# Shaping a minibinder against a PIN domain-containing protein

The binder covers a largely helical surface of a PIN domain-containing protein from Actinomycetota. One target helix offers leucine, valine and threonine side chains among several arginines, and the site continues over a loop and a strand to a second stretch of basic residues.

Target sequence: MSILLDAGPTLNFIAVSEQALLLDLARAHGLCLAAPDAVRTEVDRNAGQGRFAATGAQRTWRTLVAAKRVEILDDTLVDEAFIAAVARVSGRPAADRVRSKRNLGEILVIAHGSVLAQQGNEVFVLIDDGDGQRRALRERTWLVTNAAPGSLTLWNTTRVLKHTAPDRWQALYRRMRAFDDGLPPL

Starting binder sequence: SKAEKLIKKLKKAWKDLKEEFEDNLNEERFKMLKEQAKELVKSFLKRLRKEFPEFKGVKFDPNVKSIEELNKRMAELFKELEKILKR

Predicted starting complex, target first:
């Protein structure tokens, strides 16, 4: 059972020093945090750039990964179910899709989540981008329609904050918006 | 029956989808909810029609202005499916 992290929300939780809320969510549900290697790389790169650089986010992220608080998933296109999931989620042949790095992280989050759900696991995917959320929900529809033994559930930053820090969630969300202009206003 | 199980799965999938949006619903998220309700029902009706031709006449239009109206449209769909199931 896993919570699969997309890069955007991960950066925002770390930037405001609230990565513990993600660990708390995982513990409360008996889950582990995980991320595709593409997301690991994207978080590491972006945490050292721009507004994130001064927050210490890159060191925090590297510490979480080194301590295995986030499991890193192998993105290699070998497993037939994974190849099919990448193709389904992206609308393109998997080998073609992975050549483009743009929004690749969220595609791989959903594809890994789909394979885990097909194997009988209960999976949360943490995605804030609207396009990524649409893709996640379409893949969940496919999983349900095809009687997958596990499940894929969409979470966003607001849902996590309301769940883990209900008294502080609006203040935390406003702080995250200082780092991520893509988060909509309250 | 097999049709009954599919209809139960559709009902659960709608419940889960609605719950994922209810706590933070705005105009853009409501548009997404409608899109996803349409895709969910389309996918299930395609499956139902393939195995059970009696469902071929069932239609669904999620183009409404509120979650209350969307929920009503979903309830009407489930009623229609149950009615066909009992025949």
């Amino acid at each position: 059972m896993s919570i699969l992290l997309d890069a955007g929300p991960t950066l925002n939780f770390i930037a405001v020093s609230e990565q513990a809320l993600l660990l708390d969510l995982a513990r409360a549900h008996g889950l582990c945090l995980a991320a595709p290697d593409a997301v690991r790389t994207e978080v590491d790169r972006n945490a050292g750039q721009g507004r994130f650089a001064a927050t210490g986010a890159q060191r925090t992220w590297r510490t979480l990964v080194a301590a295995k608080r986030v499991e890193i998933l192998d993105d290699t296109l070998v497993d037939e179910a994974f190849i099919a999931a990448v193709a389904r989620v992206s609308g393109r042949p998997a080998a073609d899709r992975v050549r483009s790095k743009r929004n690749l992280g969220e595609i791989l989050v959903i594809a890994h989540g789909s394979v885990l759900a097909q194997q009988g696991n209960e999976v949360f995917v943490l995605i804030d981008d609207g396009d990524g959320q649409r893709r996640a929900l379409r893949e969940r529809t496919w999983l349900v329609t095809n009687a997958a033994p596990g499940s894929l559930t969409l979470w966003n930053t607001t849902r996590v904050l309301k769940h883990t820090a209900p008294d502080r969630w609006q203040a935390l969300y406003r702080r995250m918006r200082a780092f991520d202009d893509g988060l909509p206003p309250l | 029956s097999k049709a009954e199980k599919l209809i139960k799965k559709l009902k659960k999938a709608w419940k889960d989808l609605k719950e994922e949006f209810e706590d933070n619903l705005n105009e853009e998220r409501f548009k997404m909810l409608k899109e996803q309700a349409k895709e969910l029902v389309k996918s299930f009706l395609k499956r139902l029609r393939k195995e059970f031709p009696e469902f071929k006449g069932v239609k669904f239009d999620p183009n409404v202005k509120s979650i209350e109206e969307l929920n009503k449209r979903m309830a009407e769909l489930f009623k229609e499916l149950e009615k066909i199931l009992k025949r």

The 87-residue binder meets this surface with its first two helices and the loop between them. Its L17, F21 and Q36 gather around target L137, while its L40 and F44 cover target T141, V144 and T145. Throughout, residues numbered above 100 belong to the target, and the rest to the binder. All structures and binding changes described here are computational predictions, not observations.

## 1. Positions 17 and 36

Swapping L to F at position 17 and Q to Y at position 36 ranks worse than the start. The two sites, on the first and second helices respectively, touch target L137 before and after. Two aromatic rings may crowd one leucine, though neither swap can be blamed individually.

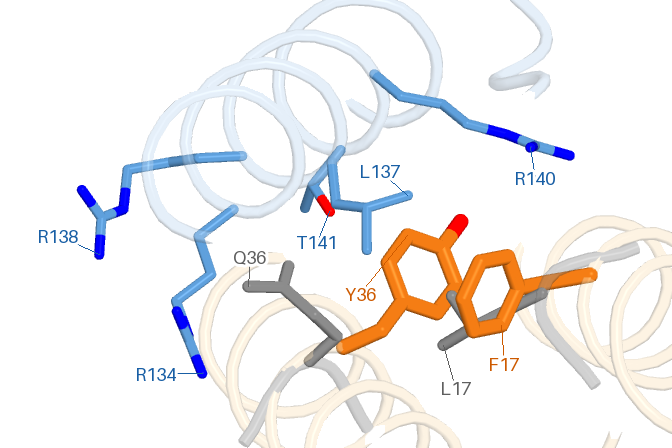
Q to Y at position 36 and L to F at position 17 near target L137, with old side chains in gray, new ones in orange and target residues in blue. In every panel, a dashed line is a polar contact in that particular model; the text follows the consensus of the predictions, so the two can differ.

## 2. Positions 17 and 40

With L to I at position 17 and L to F at position 40, the modelled interaction gets weaker. I17 reaches target R140 as well as L137, and F40, on the second helix, adds V144 to T141. Binder F44 loses V144, however, so the larger ring may simply displace a neighbour's contact.

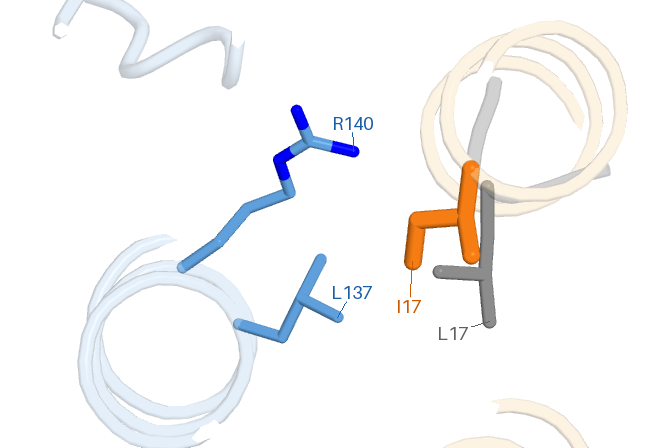
L to I at position 17, beside target L137 and R140.

## 3. Positions 9 and 21

K to P at position 9 and F to V at position 21 leave the ranking about the same, and the start remains the running best. Both lie in the first helix. Position 9 only grazes the target with either residue, while the smaller V21 nearly loses L137. Binder Q36 gains hydrogen bonds to the backbone of target R134 and R138, perhaps offsetting the lost packing.

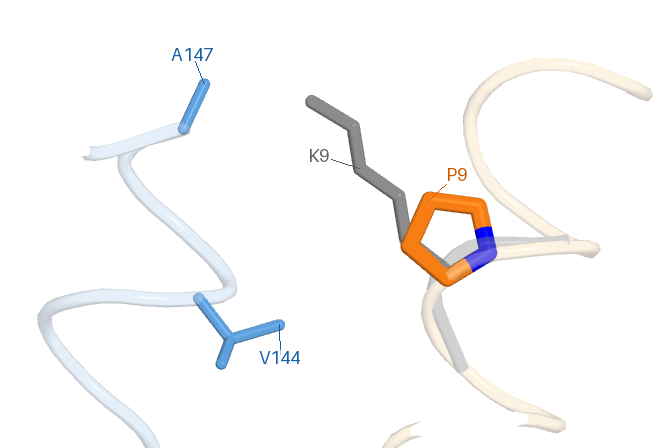
K to P at position 9, near target V144 and A147.

## 4. Position 20

A single swap, E to D at position 20, is expected to enhance affinity. On the first helix, E20 forms a salt bridge with target R140, whereas D20 pairs with both R140 and R159. In this setting the shorter side chain appears to place its negative charge where both arginines can share it. This design becomes the running best.

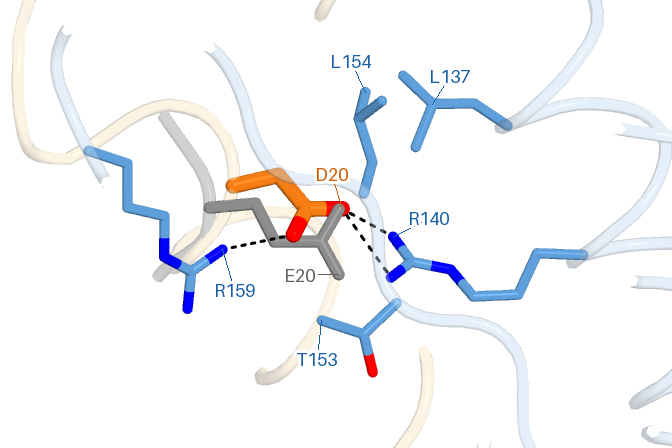
E to D at position 20, with target R140 and R159.

## 5. Positions 17, 43 and 66

Combining L to Q at position 17, S to E at position 43 and S to D at position 66 ranks far worse. The polar Q17 gives up target L137 and only brushes R140. Position 43, on the second helix, moves from T145 to T141, and loop position 66 has no lasting contact either way. Lost hydrophobic cover over L137 is a plausible cause, but it is not isolated.

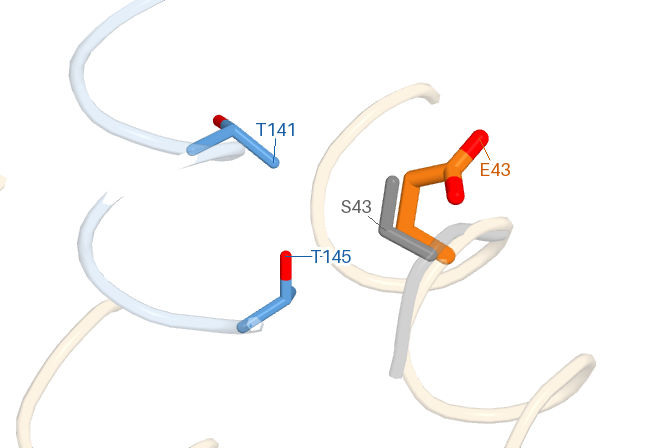
S to E at position 43, beside target T141 and T145.

## 6. Positions 20 and 47

The design with D to E at position 20 and R to K at position 47 is less likely to bind, by the model. E20 keeps the salt bridge to target R140 but loses R159. K47, on the second helix, preserves arginine's hydrogen bond to the T145 backbone, which points to the missing salt bridge as the likelier cost.

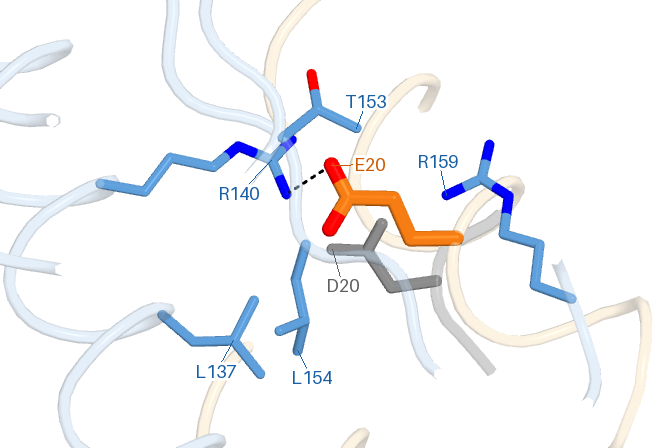
D to E at position 20, near target R140 and R159.

## 7. Positions 9, 17 and 71

With K to L at position 9, L to Y at position 17 and N to K at position 71, the modelled interaction gets stronger. L9 settles against target A147, a small nonpolar residue that lysine only skims. Y17 keeps L137 and extends to R140, whose flat charged group can suit an aromatic neighbour. Position 71, on the third helix, has no stable target contact.

Elsewhere on the first helix, L6 meets target A147, K12 meets S151 and D16 forms a salt bridge with R140, although F21 leaves L137. The gain may reflect broader engagement of this helix, with no single swap earning the credit. All three are carried forward.

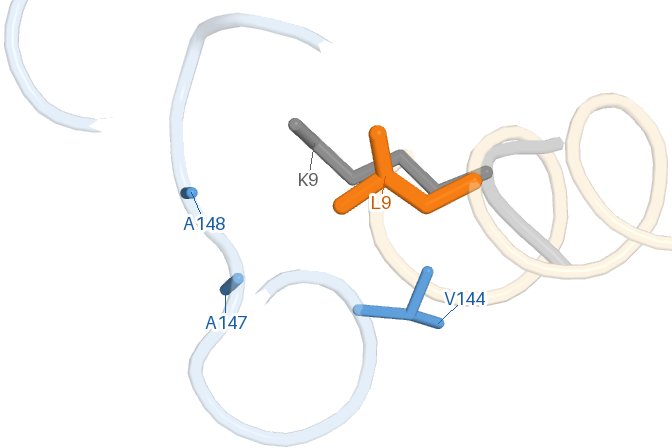
K to L at position 9, with the old binder laid onto the new pose near target V144, A147 and A148.

## 8. Positions 6 and 36

L to F at position 6 and Q to F at position 36 are expected to reduce affinity sharply. F36 touches target L137 as glutamine does, but F6 loses A147. Binder L9 also leaves A147, and K12 leaves S151. This end of the first helix seems to lift away, and either ring could be responsible.

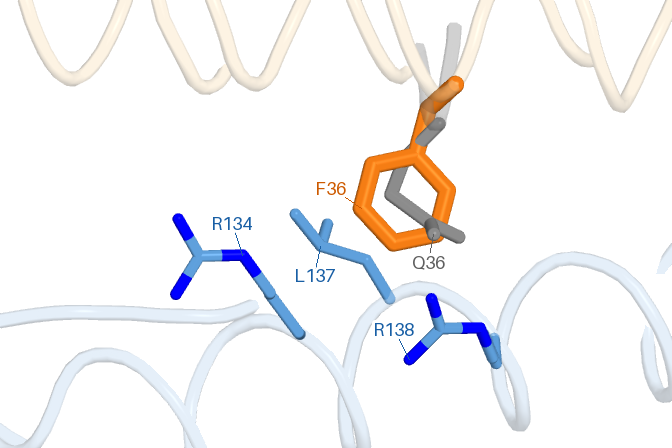
Q to F at position 36, among target R134, L137 and R138.

## 9. Position 39

Swapping E to W at position 39 ranks far worse. E39, on the second helix, scarcely reaches target T141, while tryptophan lies against both T141 and R138. The binder shifts, however, and its first helix loses A147 and S151. The bulky ring probably acts as a wedge, gaining local contact at the expense of the overall fit.

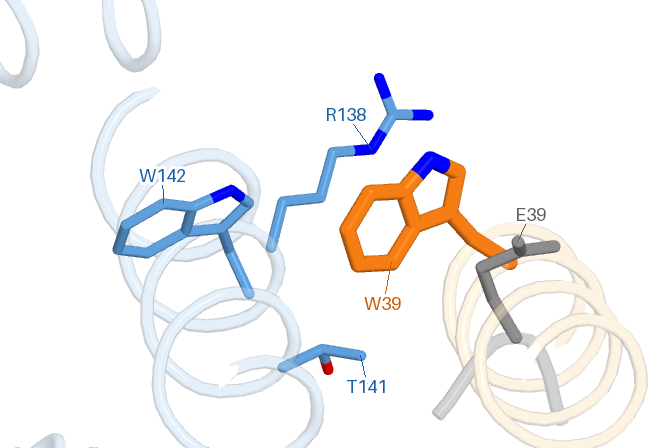
E to W at position 39, with target R138, T141 and W142.

## 10. Positions 17 and 26

After Y to F at position 17 and N to Y at position 26, the binder is much less likely to bind, by the model. F17 retains target L137 and R140, and loop residue Y26 makes fuller contact with P184 than asparagine does. These contacts do not explain the drop, which could stem from either swap.

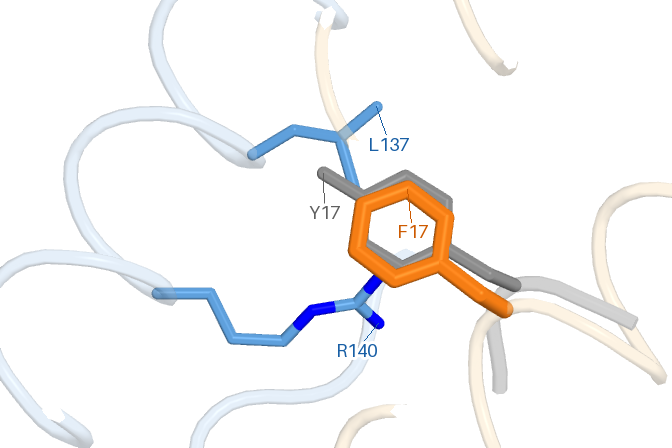
Y to F at position 17, beside target L137 and R140.

## 11. Position 36

Q to L at position 36 makes the modelled interaction far weaker. Q36 rests against target L137, so leucine might seem a natural partner. Yet the model cannot place the altered binder reliably, leaving no trustworthy contacts to explain the result.

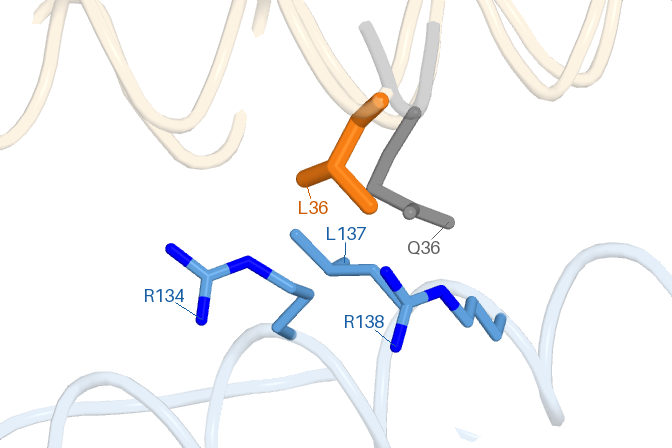
Q to L at position 36, near target R134, L137 and R138.

## 12. Positions 25 and 47

Together, L to E at position 25 and R to K at position 47 rank better. Loop residue L25 has no lasting partner, whereas E25 forms a salt bridge with target K162, and the backbone of binder D23 regains a hydrogen bond to that lysine. K47 stays against T145 but lacks arginine's hydrogen bond here. The new charge pair is the more plausible source of the gain, and both swaps join the running best.

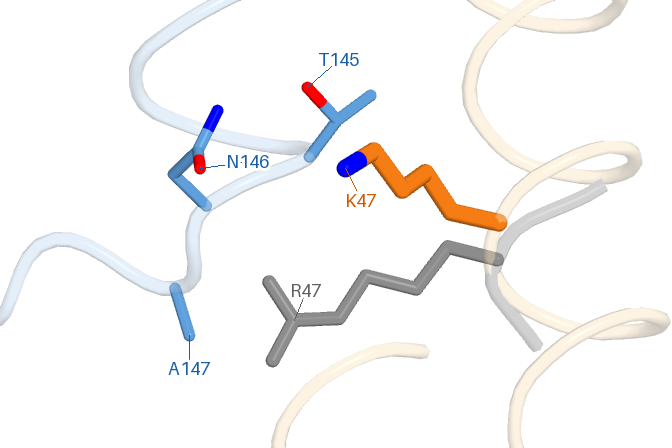
R to K at position 47, beside target T145, N146 and A147.

## 13. Positions 20, 36 and 40

D to E at position 20, Q to L at position 36 and L to F at position 40 are expected to reduce affinity greatly. In the running best, D20 now pairs only with target R159; E20 instead reaches R140 and the L154 backbone. L36 adds R138 to L137, and F40 keeps T141 and V144. The contacts show no clear cause, but design 11 makes L36 the main suspect.

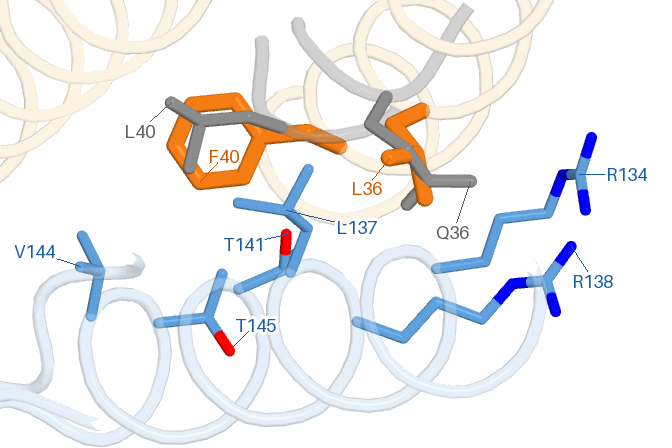
Q to L at position 36 and L to F at position 40, along target L137, R138, T141 and V144.

## 14. Positions 8 and 20

With K to E at position 8 and D to E at position 20, the design is more likely to bind, by the model. Where D20 pairs with target R159 alone, E20 bridges R140 and R159 and hydrogen bonds to the L154 backbone. Position 8, on the first helix, makes no persistent contact, although its charge reversal may suit this basic surface.

Set beside designs 4 and 6, this suggests that reaching both arginines matters more than which acid does so, and that the preferred length depends on the surrounding sequence. Both swaps are kept.

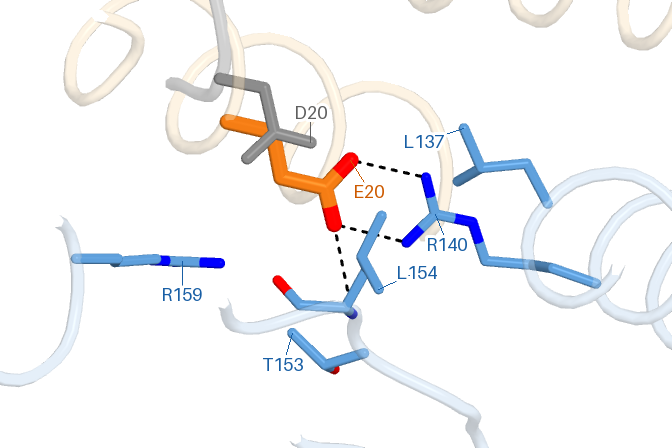
D to E at position 20, with target R140, L154 and R159.

## 15. Positions 29 and 36

R to N at position 29 with Q to L at position 36 ranks far worse. On the second helix, the shorter N29 loses arginine's hydrogen bond to target Q133. L36 still meets L137, but the binder moves, separating its L6 and L9 from A147 and its D16 from R140. The share due to N29 is unclear.

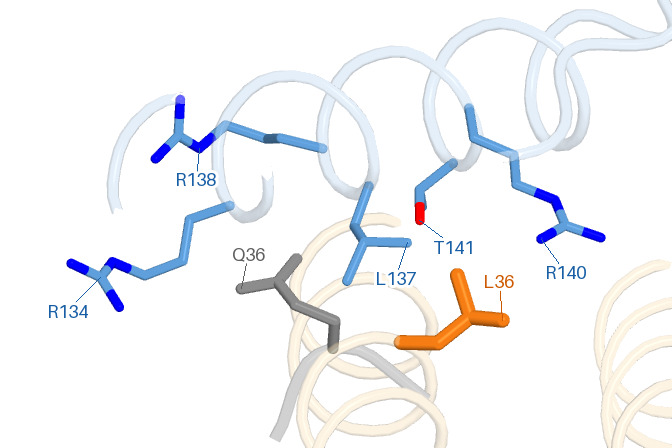
Q to L at position 36, with target R134, L137, R138 and R140.

## 16. Position 36

When Q to L at position 36 is made alone on the current running best, the modelled interaction again gets much weaker. Position 36 keeps target L137, but the binder is repositioned: its L6 and L9 leave A147, and its Y17 leaves L137. The disruption therefore needs no change at position 29. Glutamine's amide may suit the polar surroundings of L137 and help set how the helices meet.

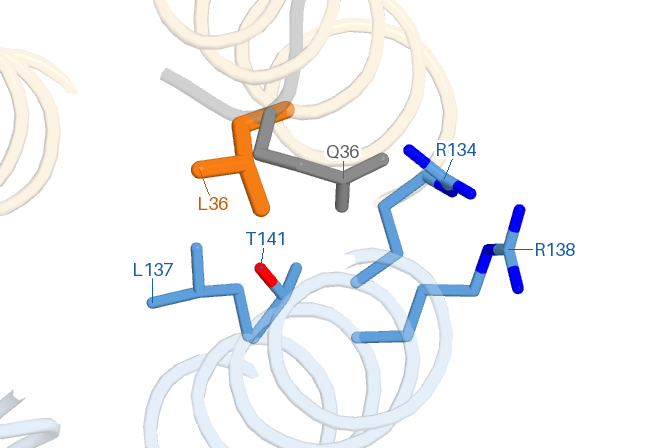
Q to L at position 36, beside target L137, R138 and T141.

## 17. Position 40

On its own, L to F at position 40 is expected to reduce affinity. Both side chains cover target T141 and V144, so the ring finds no new partner. Contacts appear around the binder's loop, but its L6 loses target A147, suggesting that the extra bulk disturbs the seating of the first helix.

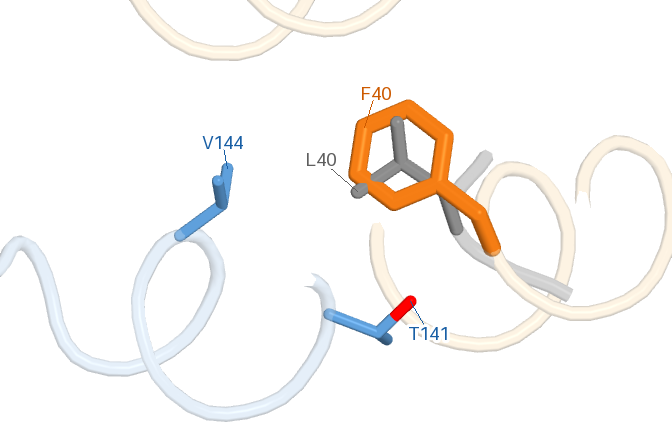
L to F at position 40, against target T141 and V144.

## The final design and what the target favors

Design 14 is the best overall, ranking far better than the start with a confidently predicted interface. It carries K to E at position 8, K to L at position 9, L to Y at position 17, L to E at position 25, R to K at position 47 and N to K at position 71. Position 20 has returned to its original glutamate.

Final binder sequence: SKAEKLIELLKKAWKDYKEEFEDNENEERFKMLKEQAKELVKSFLKKLRKEFPEFKGVKFDPNVKSIEELKKRMAELFKELEKILKR

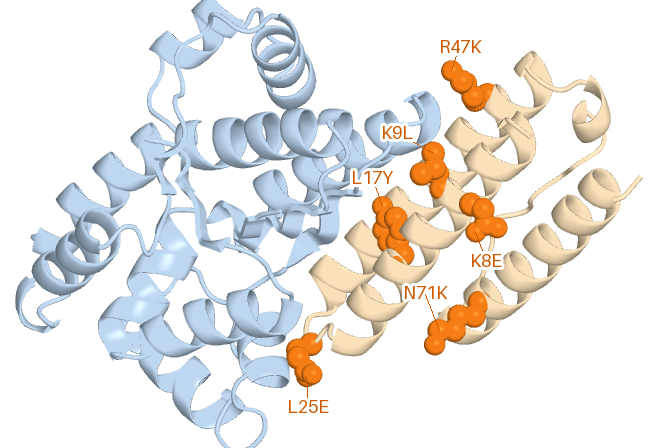
The final complex, with the target in pale blue, the binder in pale orange and side chains that differ from the start as orange spheres.

The predictions favor acidic binder residues along the target's basic patch: D16 at R140, E19 and D23 at R159, E25 at K162, and an acid at position 20 that reaches both R140 and R159. They also favor moderate hydrophobic packing, with binder L6 and L9 on A147, M32 near L137, and L40 on T141 and V144. Tyrosine at position 17 spans L137 and R140, although its benefit is never tested alone. Binder R29 and K47 supply hydrogen bonds to Q133 and the T145 backbone.

At position 36, the model prefers glutamine: leucine alone is heavily penalized, and designs with an aromatic residue there also rank worse. Tryptophan at position 39 and phenylalanine at position 40 are likewise disfavored. On this surface, the predictions reward matched charges and a well-seated first helix over added bulk on the second.